The nanobody covers a surface of the sulfurtransferase complex subunit TusC where helices, strands and loops meet, mixing exposed hydrophobic side chains with many glutamines and a few acidic residues. All structures and outcomes described here come from computation, and none has been measured experimentally.

Target sequence: MKNVLVISSDSPFDGQKIRDALDTTLIYAAIDQNISWLLKDSAVLALKKQQSAAHIGLKDYFKAIKTLEIYDVEQVYVCADAMQKYQLTEEQLIITALTLTKQQQQSLIQQQDFVVTL

Starting nanobody (VHH) sequence: EVQLVESGGGVVQPGGSLRLSCAASGFTFSKSLMEWVRQAPGKGPEWVSSIMPKGSTKLYADSVKGRFTISRDNSKNTLYLQMNSLRPEDTALYYCARGLVRRSGLGRYVYPYSSQGTLVTVSS

Backbone model:
């Protein structure tokens, strides 16, 4: 069993990076690795509950994100500074995620066998 | 009402060990990130360790890594800190806390250290 961390830091609206991160996270969860997903900077917006008219691609993305809960992936983390910058609370997220400070993120990263930045 | 009661502190010599406990009530302990924070005389609060709700991930400050072990028993709503190889610089008042949530518009709240904390003194 390996400790694997996927880090997302880019806006979800600039491409497919956040979907690739989600797929990678689900693949490692399905093969029973110790997988974590950290969203920082504008990537935290990928977890925001929908507030406007939905785009079909965005709805499919949100449904795929909810699949994390089905696979019992509980190690989803959001950067505290990013949450503050975008004025988000954990209750405004479509899945359960835990807020980590920069120091806590450093400790998390130090424990990983592999870190994948997408 | 959230309550956190720390215990297990005391006076030990350098190299000694102590085990701190924190009894929790008034919230769903098993769904909460739990933390230890310490405050040494004349210094500000220092984050020591965090543990995820199911105990799958444990985080440590560099100053305690390899010497301290955080753990939890969700059936007893209890958080622990095993402190080994204690040093004089570990002398502090230790508090447990429910993990901090930042909320723009609702404010960030930090659970108060629910009592006096538990004092650890390491001296030769």
């Amino acid at each position: 069993m390996k400790n694997v961390l996927v880090i997302s830091s880019d806006s979800p609206f600039d491409g497919q990076k956040i979907r690739d991160a989600l797929d990678t996270t689900l693949i490692y969860a399905a093969i029973d690795q110790n997988i974590s997903w950290l969203l920082k900077d504008s990537a935290v917006l990928a977890l925001k509950k929908q507030q406007s008219a939905a785009h079909i691609g965005l709805k499919d993305y949100f449904k795929a994100i909810k699949t994390l809960e089905i696979y019992d992936v509980e190690q989803v983390y959001v950067c505290a500074d990013a949450m503050q910058k975008y004025q988000l609370t954990e209750e405004q997220l479509i899945i359960t995620a835990l807020t980590l400070t920069k120091q806590q993120q450093q400790s998390l990263i130090q424990q990983q066998d592999f870190v994948v930045t997408l | 009402e959230v309550q956190l009661v720390e215990s297990g502190g005391g006076v030990v010599q350098p190299g000694g060990s102590l085990r701190l406990s924190c009894a929790a009530s008034g919230f769903t302990f098993s769904k909460s990130l739990m933390e230890w924070v310490r405050q040494a005389p004349g210094k500000g609060p220092e984050w020591v360790s965090s543990i995820m709700p199911k105990g799958s991930t444990k985080l440590y400050a560099d100053s305690v890594k390899g010497r301290f072990t955080i753990s939890r028993d969700n059936s007893k709503n209890t958080l622990y800190l095993q402190m080994n190889s204690l040093r004089p610089e570990d002398t502090a008042l230790y508090y447990c806390a429910r993990g901090l949530v930042r909320r723009s518009g609702l404010g960030r709240y930090v659970y108060p250290y629910s009592s006096q904390g538990t004092l650890v003194t390491v001296s030769s």

Numbering is sequential along each chain and follows no antibody scheme. In the starting model, binder L33 and P53 rest on target L98, and binder M52 lies against target Y77, both on strands. On a target helix, Q104 forms hydrogen bonds with binder E35 and S50 and is flanked by binder W47 and L59. The backbones of binder K58 and Y60 bond to target Q111 and S107, respectively, while binder K54 pairs with the target loop residues D72 and E74. Each variant carries replacements in the binder and is made from, and compared with, the best design so far.

The variant M52Q/L100V/S104L ranks far lower than the starting design. It has no reliable pose, so its new contacts are unknown. Binder L100 only grazes target T99 in the starting model, and binder S104 has no stable partner. Loss of the methionine against target Y77 is therefore a plausible cause, although the three replacements cannot be separated.

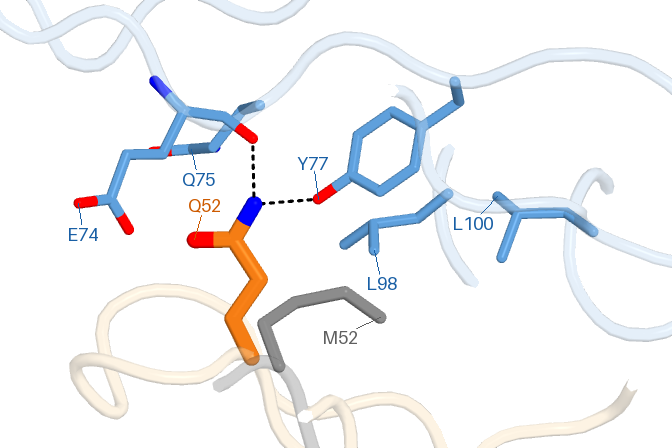
Binder M52Q with target E74, Q75, Y77, L98 and L100; close-ups show the old side chain in gray, the new one in orange and target residues in blue. Each close-up shows one of several predicted models, with close polar atoms joined by dashes; only those that persist from model to model count as bonds in the text.

Y109L, in CDR3, is predicted to be strongly deleterious. Binder Y109 makes no consistent contact with the target in the starting model, yet with leucine the nanobody can no longer be placed with confidence. The contacts do not explain this result.

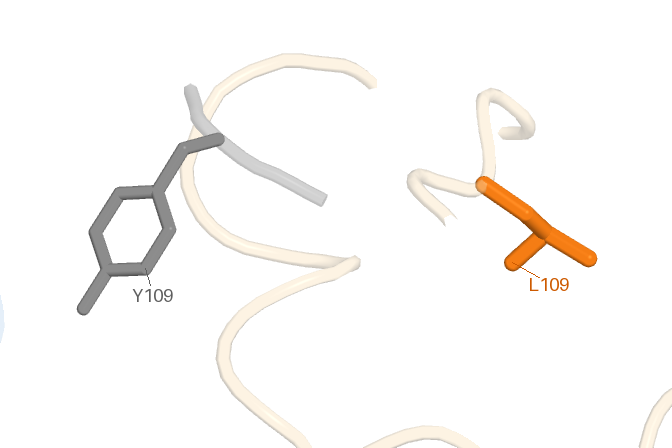
Binder Y109L laid onto the earlier design's pose, with no target residue close enough to draw.

With T57L, in CDR2, the design ranks much lower. The threonine forms a hydrogen bond with target Q75, and the variant has no dependable pose. Leucine lacks the hydroxyl and extends farther, so the lost bond, crowding or both may be responsible.

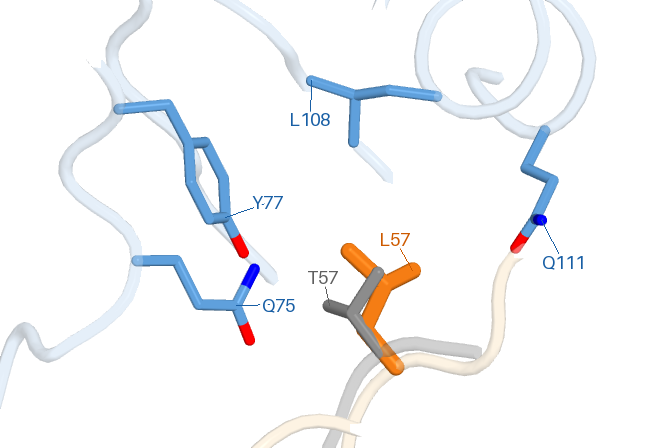
Binder T57L with target Q75, Y77, L108 and Q111.

The combination S50F/K54N/R103N ranks far lower, and its placement is uncertain. It removes both the hydroxyl that bonds to target Q104 and the charge that pairs with target D72 and E74, whereas binder R103 has no regular contact to lose. Either polar loss could matter, as could the bulk of phenylalanine.

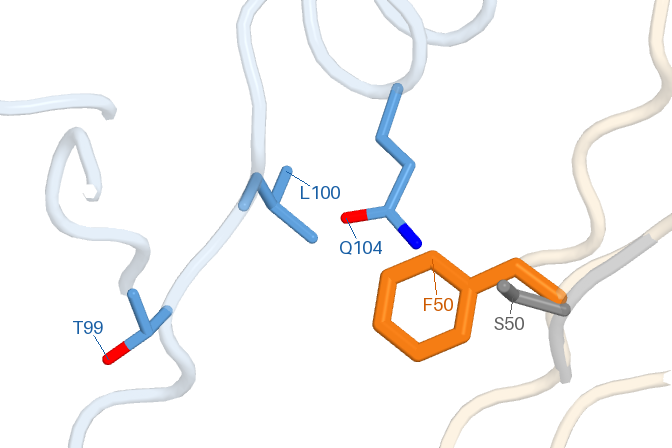
Binder S50F laid onto the earlier design's pose, with target T99, L100 and Q104.

On its own, K54V is predicted to be highly deleterious. The lysine lies along target E74 and forms salt bridges with both it and D72. Valine is short and uncharged, and the absence of a credible pose suggests that this acidic loop needs a long, positively charged partner.

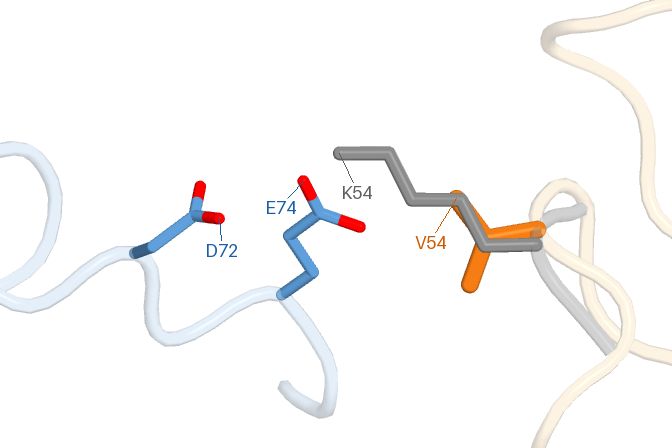
Binder K54V with target D72 and E74.

L33I, in CDR1, ranks far below the starting design. The leucine sits against target L98, and its isomer yields no well-defined complex. Since hydrophobicity hardly changes, shape is the likely issue: isoleucine branches closer to the backbone and may fit the strand surface poorly.

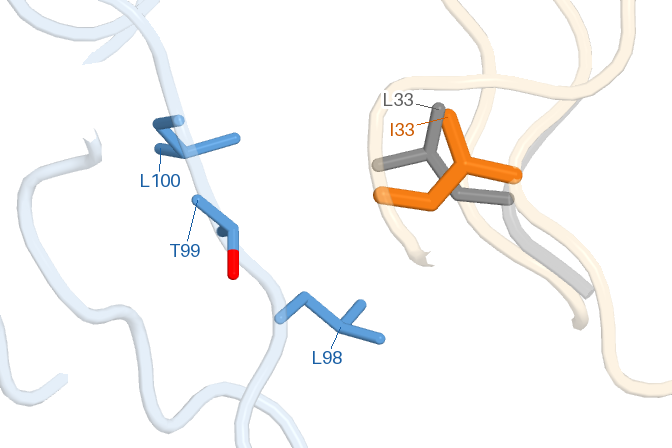
Binder L33I with target L98, T99 and L100.

The CDR2 replacement S56K is predicted to be beneficial. Serine only brushes target Q75, whereas lysine forms a hydrogen bond with target N34. The longer, flexible side chain appears to reach a polar partner that serine cannot, and nearby target D72 may suit its charge. S56K is carried forward.

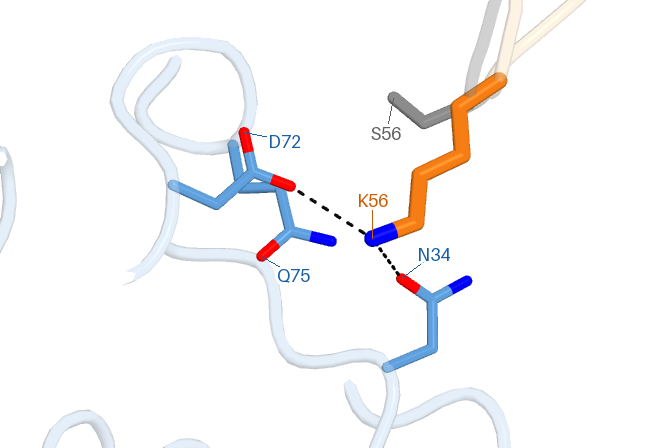
Binder S56K with target N34, D72 and Q75.

K56W/G105L/R108T ranks lower than the best design so far. Tryptophan gives up the hydrogen bond to target N34 and makes only glancing contact with that residue and Q75. Binder L105 gains packing against target M83 and Q84, while binder position 108 remains without a stable partner. The lost bond may outweigh the new packing, but the individual effects are unresolved.

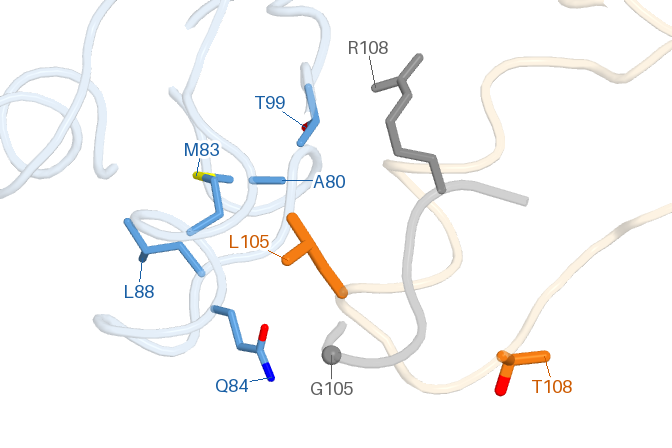
Binder G105L and R108T, with the old binder laid onto the new pose, beside target A80, M83, Q84, L88 and T99.

K56N is predicted to be deleterious. Asparagine bonds to target Q75 in place of N34, and the pose shifts. One hydrogen bond seemingly does not substitute for another here, perhaps because the reach or charge of lysine helps to set the nanobody's orientation.

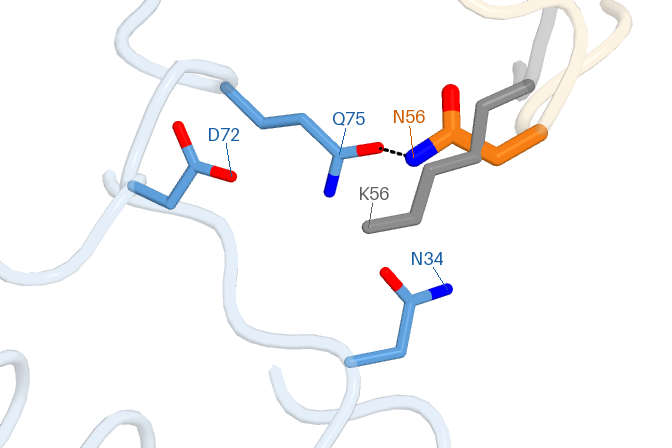
Binder K56N with target N34, D72 and Q75.

The L33F variant ranks lower. Where leucine contacts target L98, the phenyl ring settles against target L100. The larger side chain can thus be accommodated, but together with L33I this suggests that leucine matches the local shape better than either alternative.

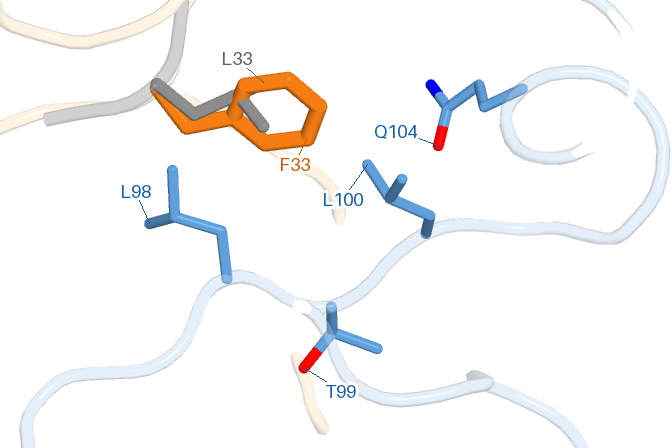
Binder L33F with target L98, T99, L100 and Q104.

S50D, at the base of CDR2, is predicted to be strongly deleterious. Serine is one of the hydrogen-bonding partners of target Q104, and no trustworthy pose remains with aspartate. A carboxylate may be costly to bury here, particularly as the acidic binder E35 engages the same glutamine.

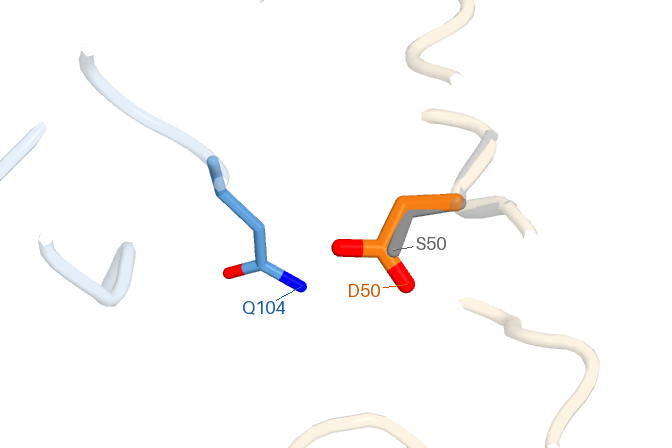
Binder S50D laid onto the earlier design's pose, with target Q104.

At the same position, S50Q ranks far lower. Glutamine is uncharged and could in principle preserve the bond to target Q104, yet the complex is again poorly defined. Charge alone therefore cannot account for both results. Every replacement tried here is larger than serine, which points to limited room.

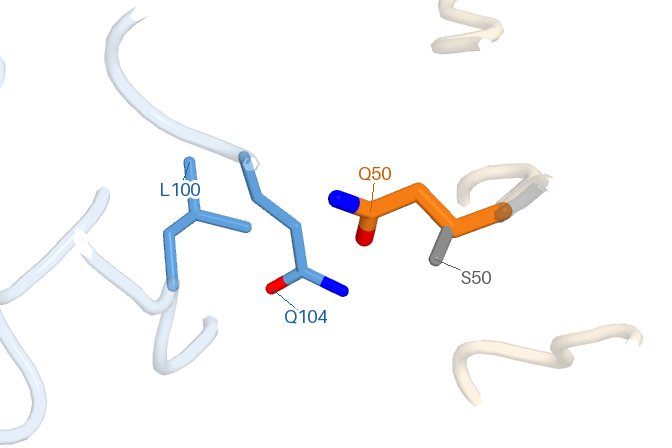
Binder S50Q laid onto the earlier design's pose, with target L100 and Q104.

G105E, in CDR3, ranks higher and is retained alongside S56K. Neither glycine nor glutamate has a persistent contact with the target, so direct interactions do not explain the gain. Replacing glycine may restrict the conformations of the loop, although this is conjecture.

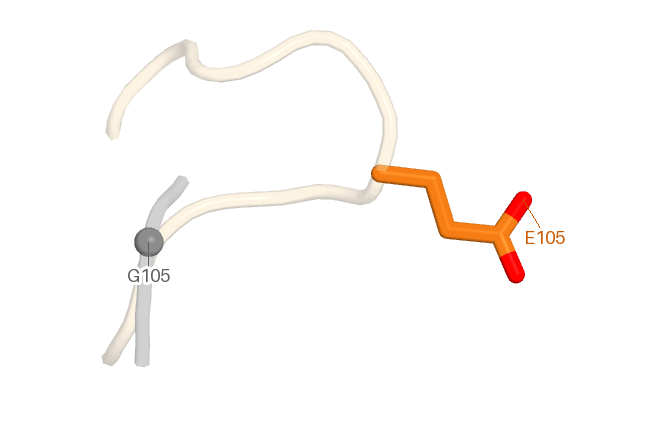
Binder G105E, with the old binder laid onto the new pose and no target residue near enough to draw.

For M52S, the prediction is strongly deleterious. Methionine lies against the ring of target Y77, and the serine variant has no convincing pose. Serine is probably too short and polar to cover this aromatic surface, consistent with the earlier variant containing M52Q.

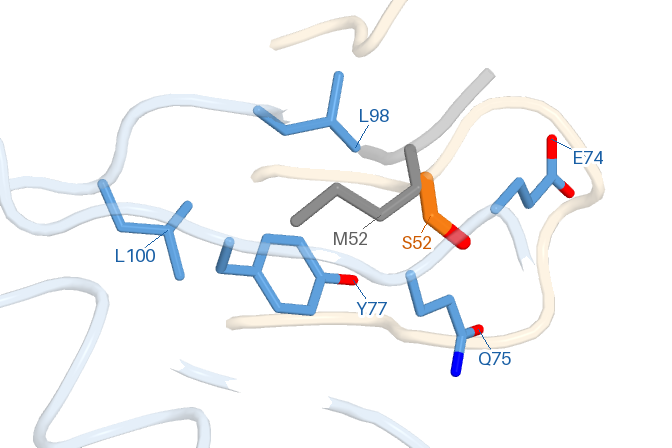
Binder M52S with target E74, Q75, Y77, L98 and L100.

T57V/R102Y/Y109L is predicted to be beneficial, and all three replacements are carried forward. Contacts in its parent already differ from those at the start: binder T57 only skims target Y77, L108 and Q111, binder R102 rests on target T89, and binder Y109 on target A80. In the variant, V57 packs against target Q75, and Y102 spreads across target M83, Q84, Q87, L88 and T89. Binder L109 keeps the A80 contact and adds packing and a backbone hydrogen bond with target Q84.

Broader coverage of this helix and its adjoining loop probably contributes, but this variant alone cannot assign credit. Y109L ranks far lower in the starting background, so its effect may depend on the surrounding sequence.

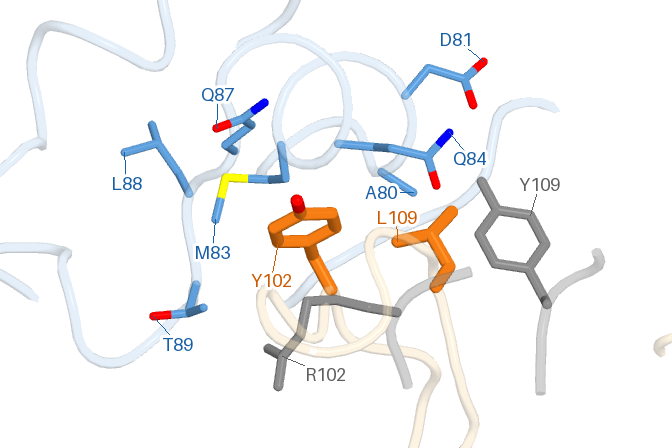
Binder R102Y and Y109L with target A80, D81, M83, Q84, Q87, L88 and T89.

V57G ranks far lower than the new best design so far. The packing of valine against target Q75 dwindles to marginal contact with E74 and Q75, and binder L109 loses its backbone bond to target Q84. Removing the side chain may loosen CDR2 and alter how the whole nanobody sits. Taken with T57L, this suggests a preference for a compact, β-branched residue.

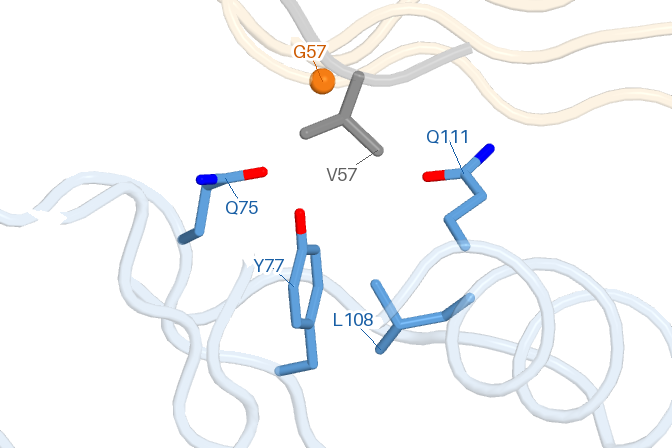
Binder V57G with target Q75, Y77, L108 and Q111.

The reversion Y102R is predicted to be highly deleterious. Arginine holds none of the tyrosine's contacts with the target helix and loop. Binder R103 comes to lie against target Q84, but the backbone bond from binder L109 to that residue disappears. This comparison isolates Y102 as important in this design, probably because its ring offers a broad, rigid packing surface.

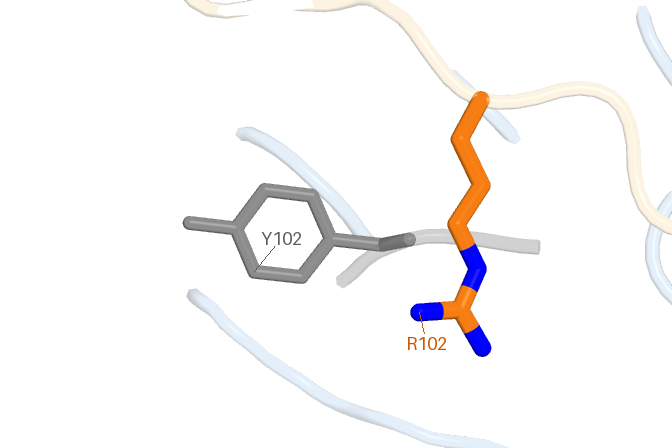
Binder Y102R, with the old binder laid onto the new pose and no target residue within drawing distance.

G107N, in CDR3, is predicted to be roughly neutral and is not adopted. Glycine scarcely meets target Q84, whereas the asparagine variant forms a backbone hydrogen bond with it. Binder L109 loses its own bond to the same glutamine, so the gain and loss may cancel.

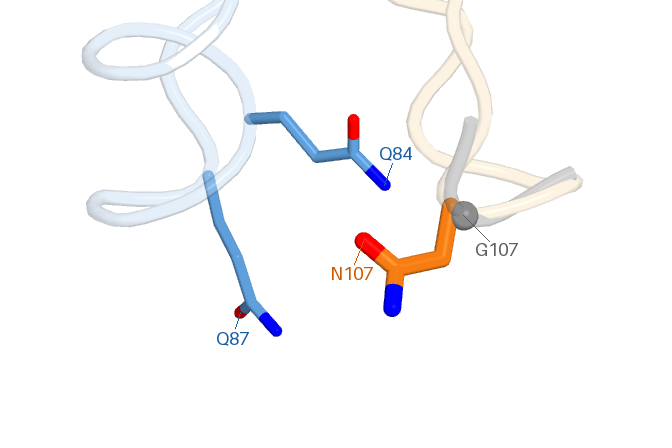
Binder G107N with target Q84 and Q87.

The best design overall carries S56K/T57V/R102Y/G105E/Y109L. It ranks far higher than the starting design, and its interface is predicted with confidence.

Final sequence: EVQLVESGGGVVQPGGSLRLSCAASGFTFSKSLMEWVRQAPGKGPEWVSSIMPKGKVKLYADSVKGRFTISRDNSKNTLYLQMNSLRPEDTALYYCARGLVYRSELGRLVYPYSSQGTLVTVSS

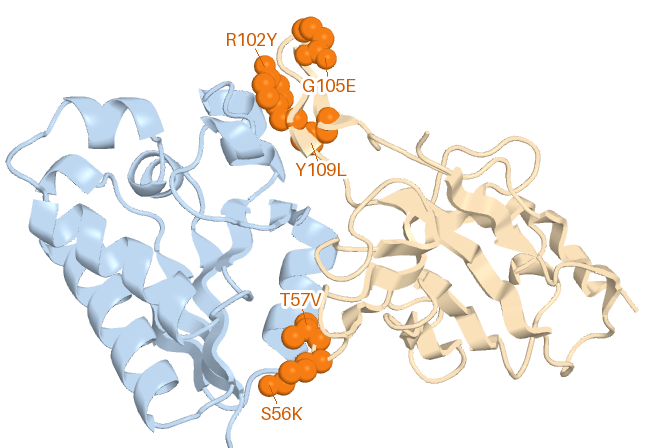
The whole final complex, with the target in pale blue, the binder in pale orange and the side chains that differ from the start as orange spheres.

The predictions favor a binder that meets the TusC strands with closely fitted hydrophobic side chains: leucine at 33 against target L98, methionine at 52 against target Y77, and a compact valine at 57 against the adjoining loop residue Q75. Around target Q104 they favor a small serine at binder position 50, accompanied by E35, W47 and L59, which are not varied here. Long, basic side chains suit binder positions 54 and 56, the former pairing with the acidic target loop. The latter reaches target N34 when introduced, although that bond is not a steady feature of the final model.

In CDR3, the predictions favor tyrosine at 102 over the target patch from M83 to T89, and glutamate at 105 for reasons the contacts leave open. Leucine at 109 engages target A80 and Q84 in this context but is unfavorable alone in the starting design. The changes to avoid are larger residues at binder position 50, polar ones at 52, loss of either lysine at 54 or 56, isoleucine or phenylalanine at 33, glycine or leucine at 57, and a return to arginine at 102.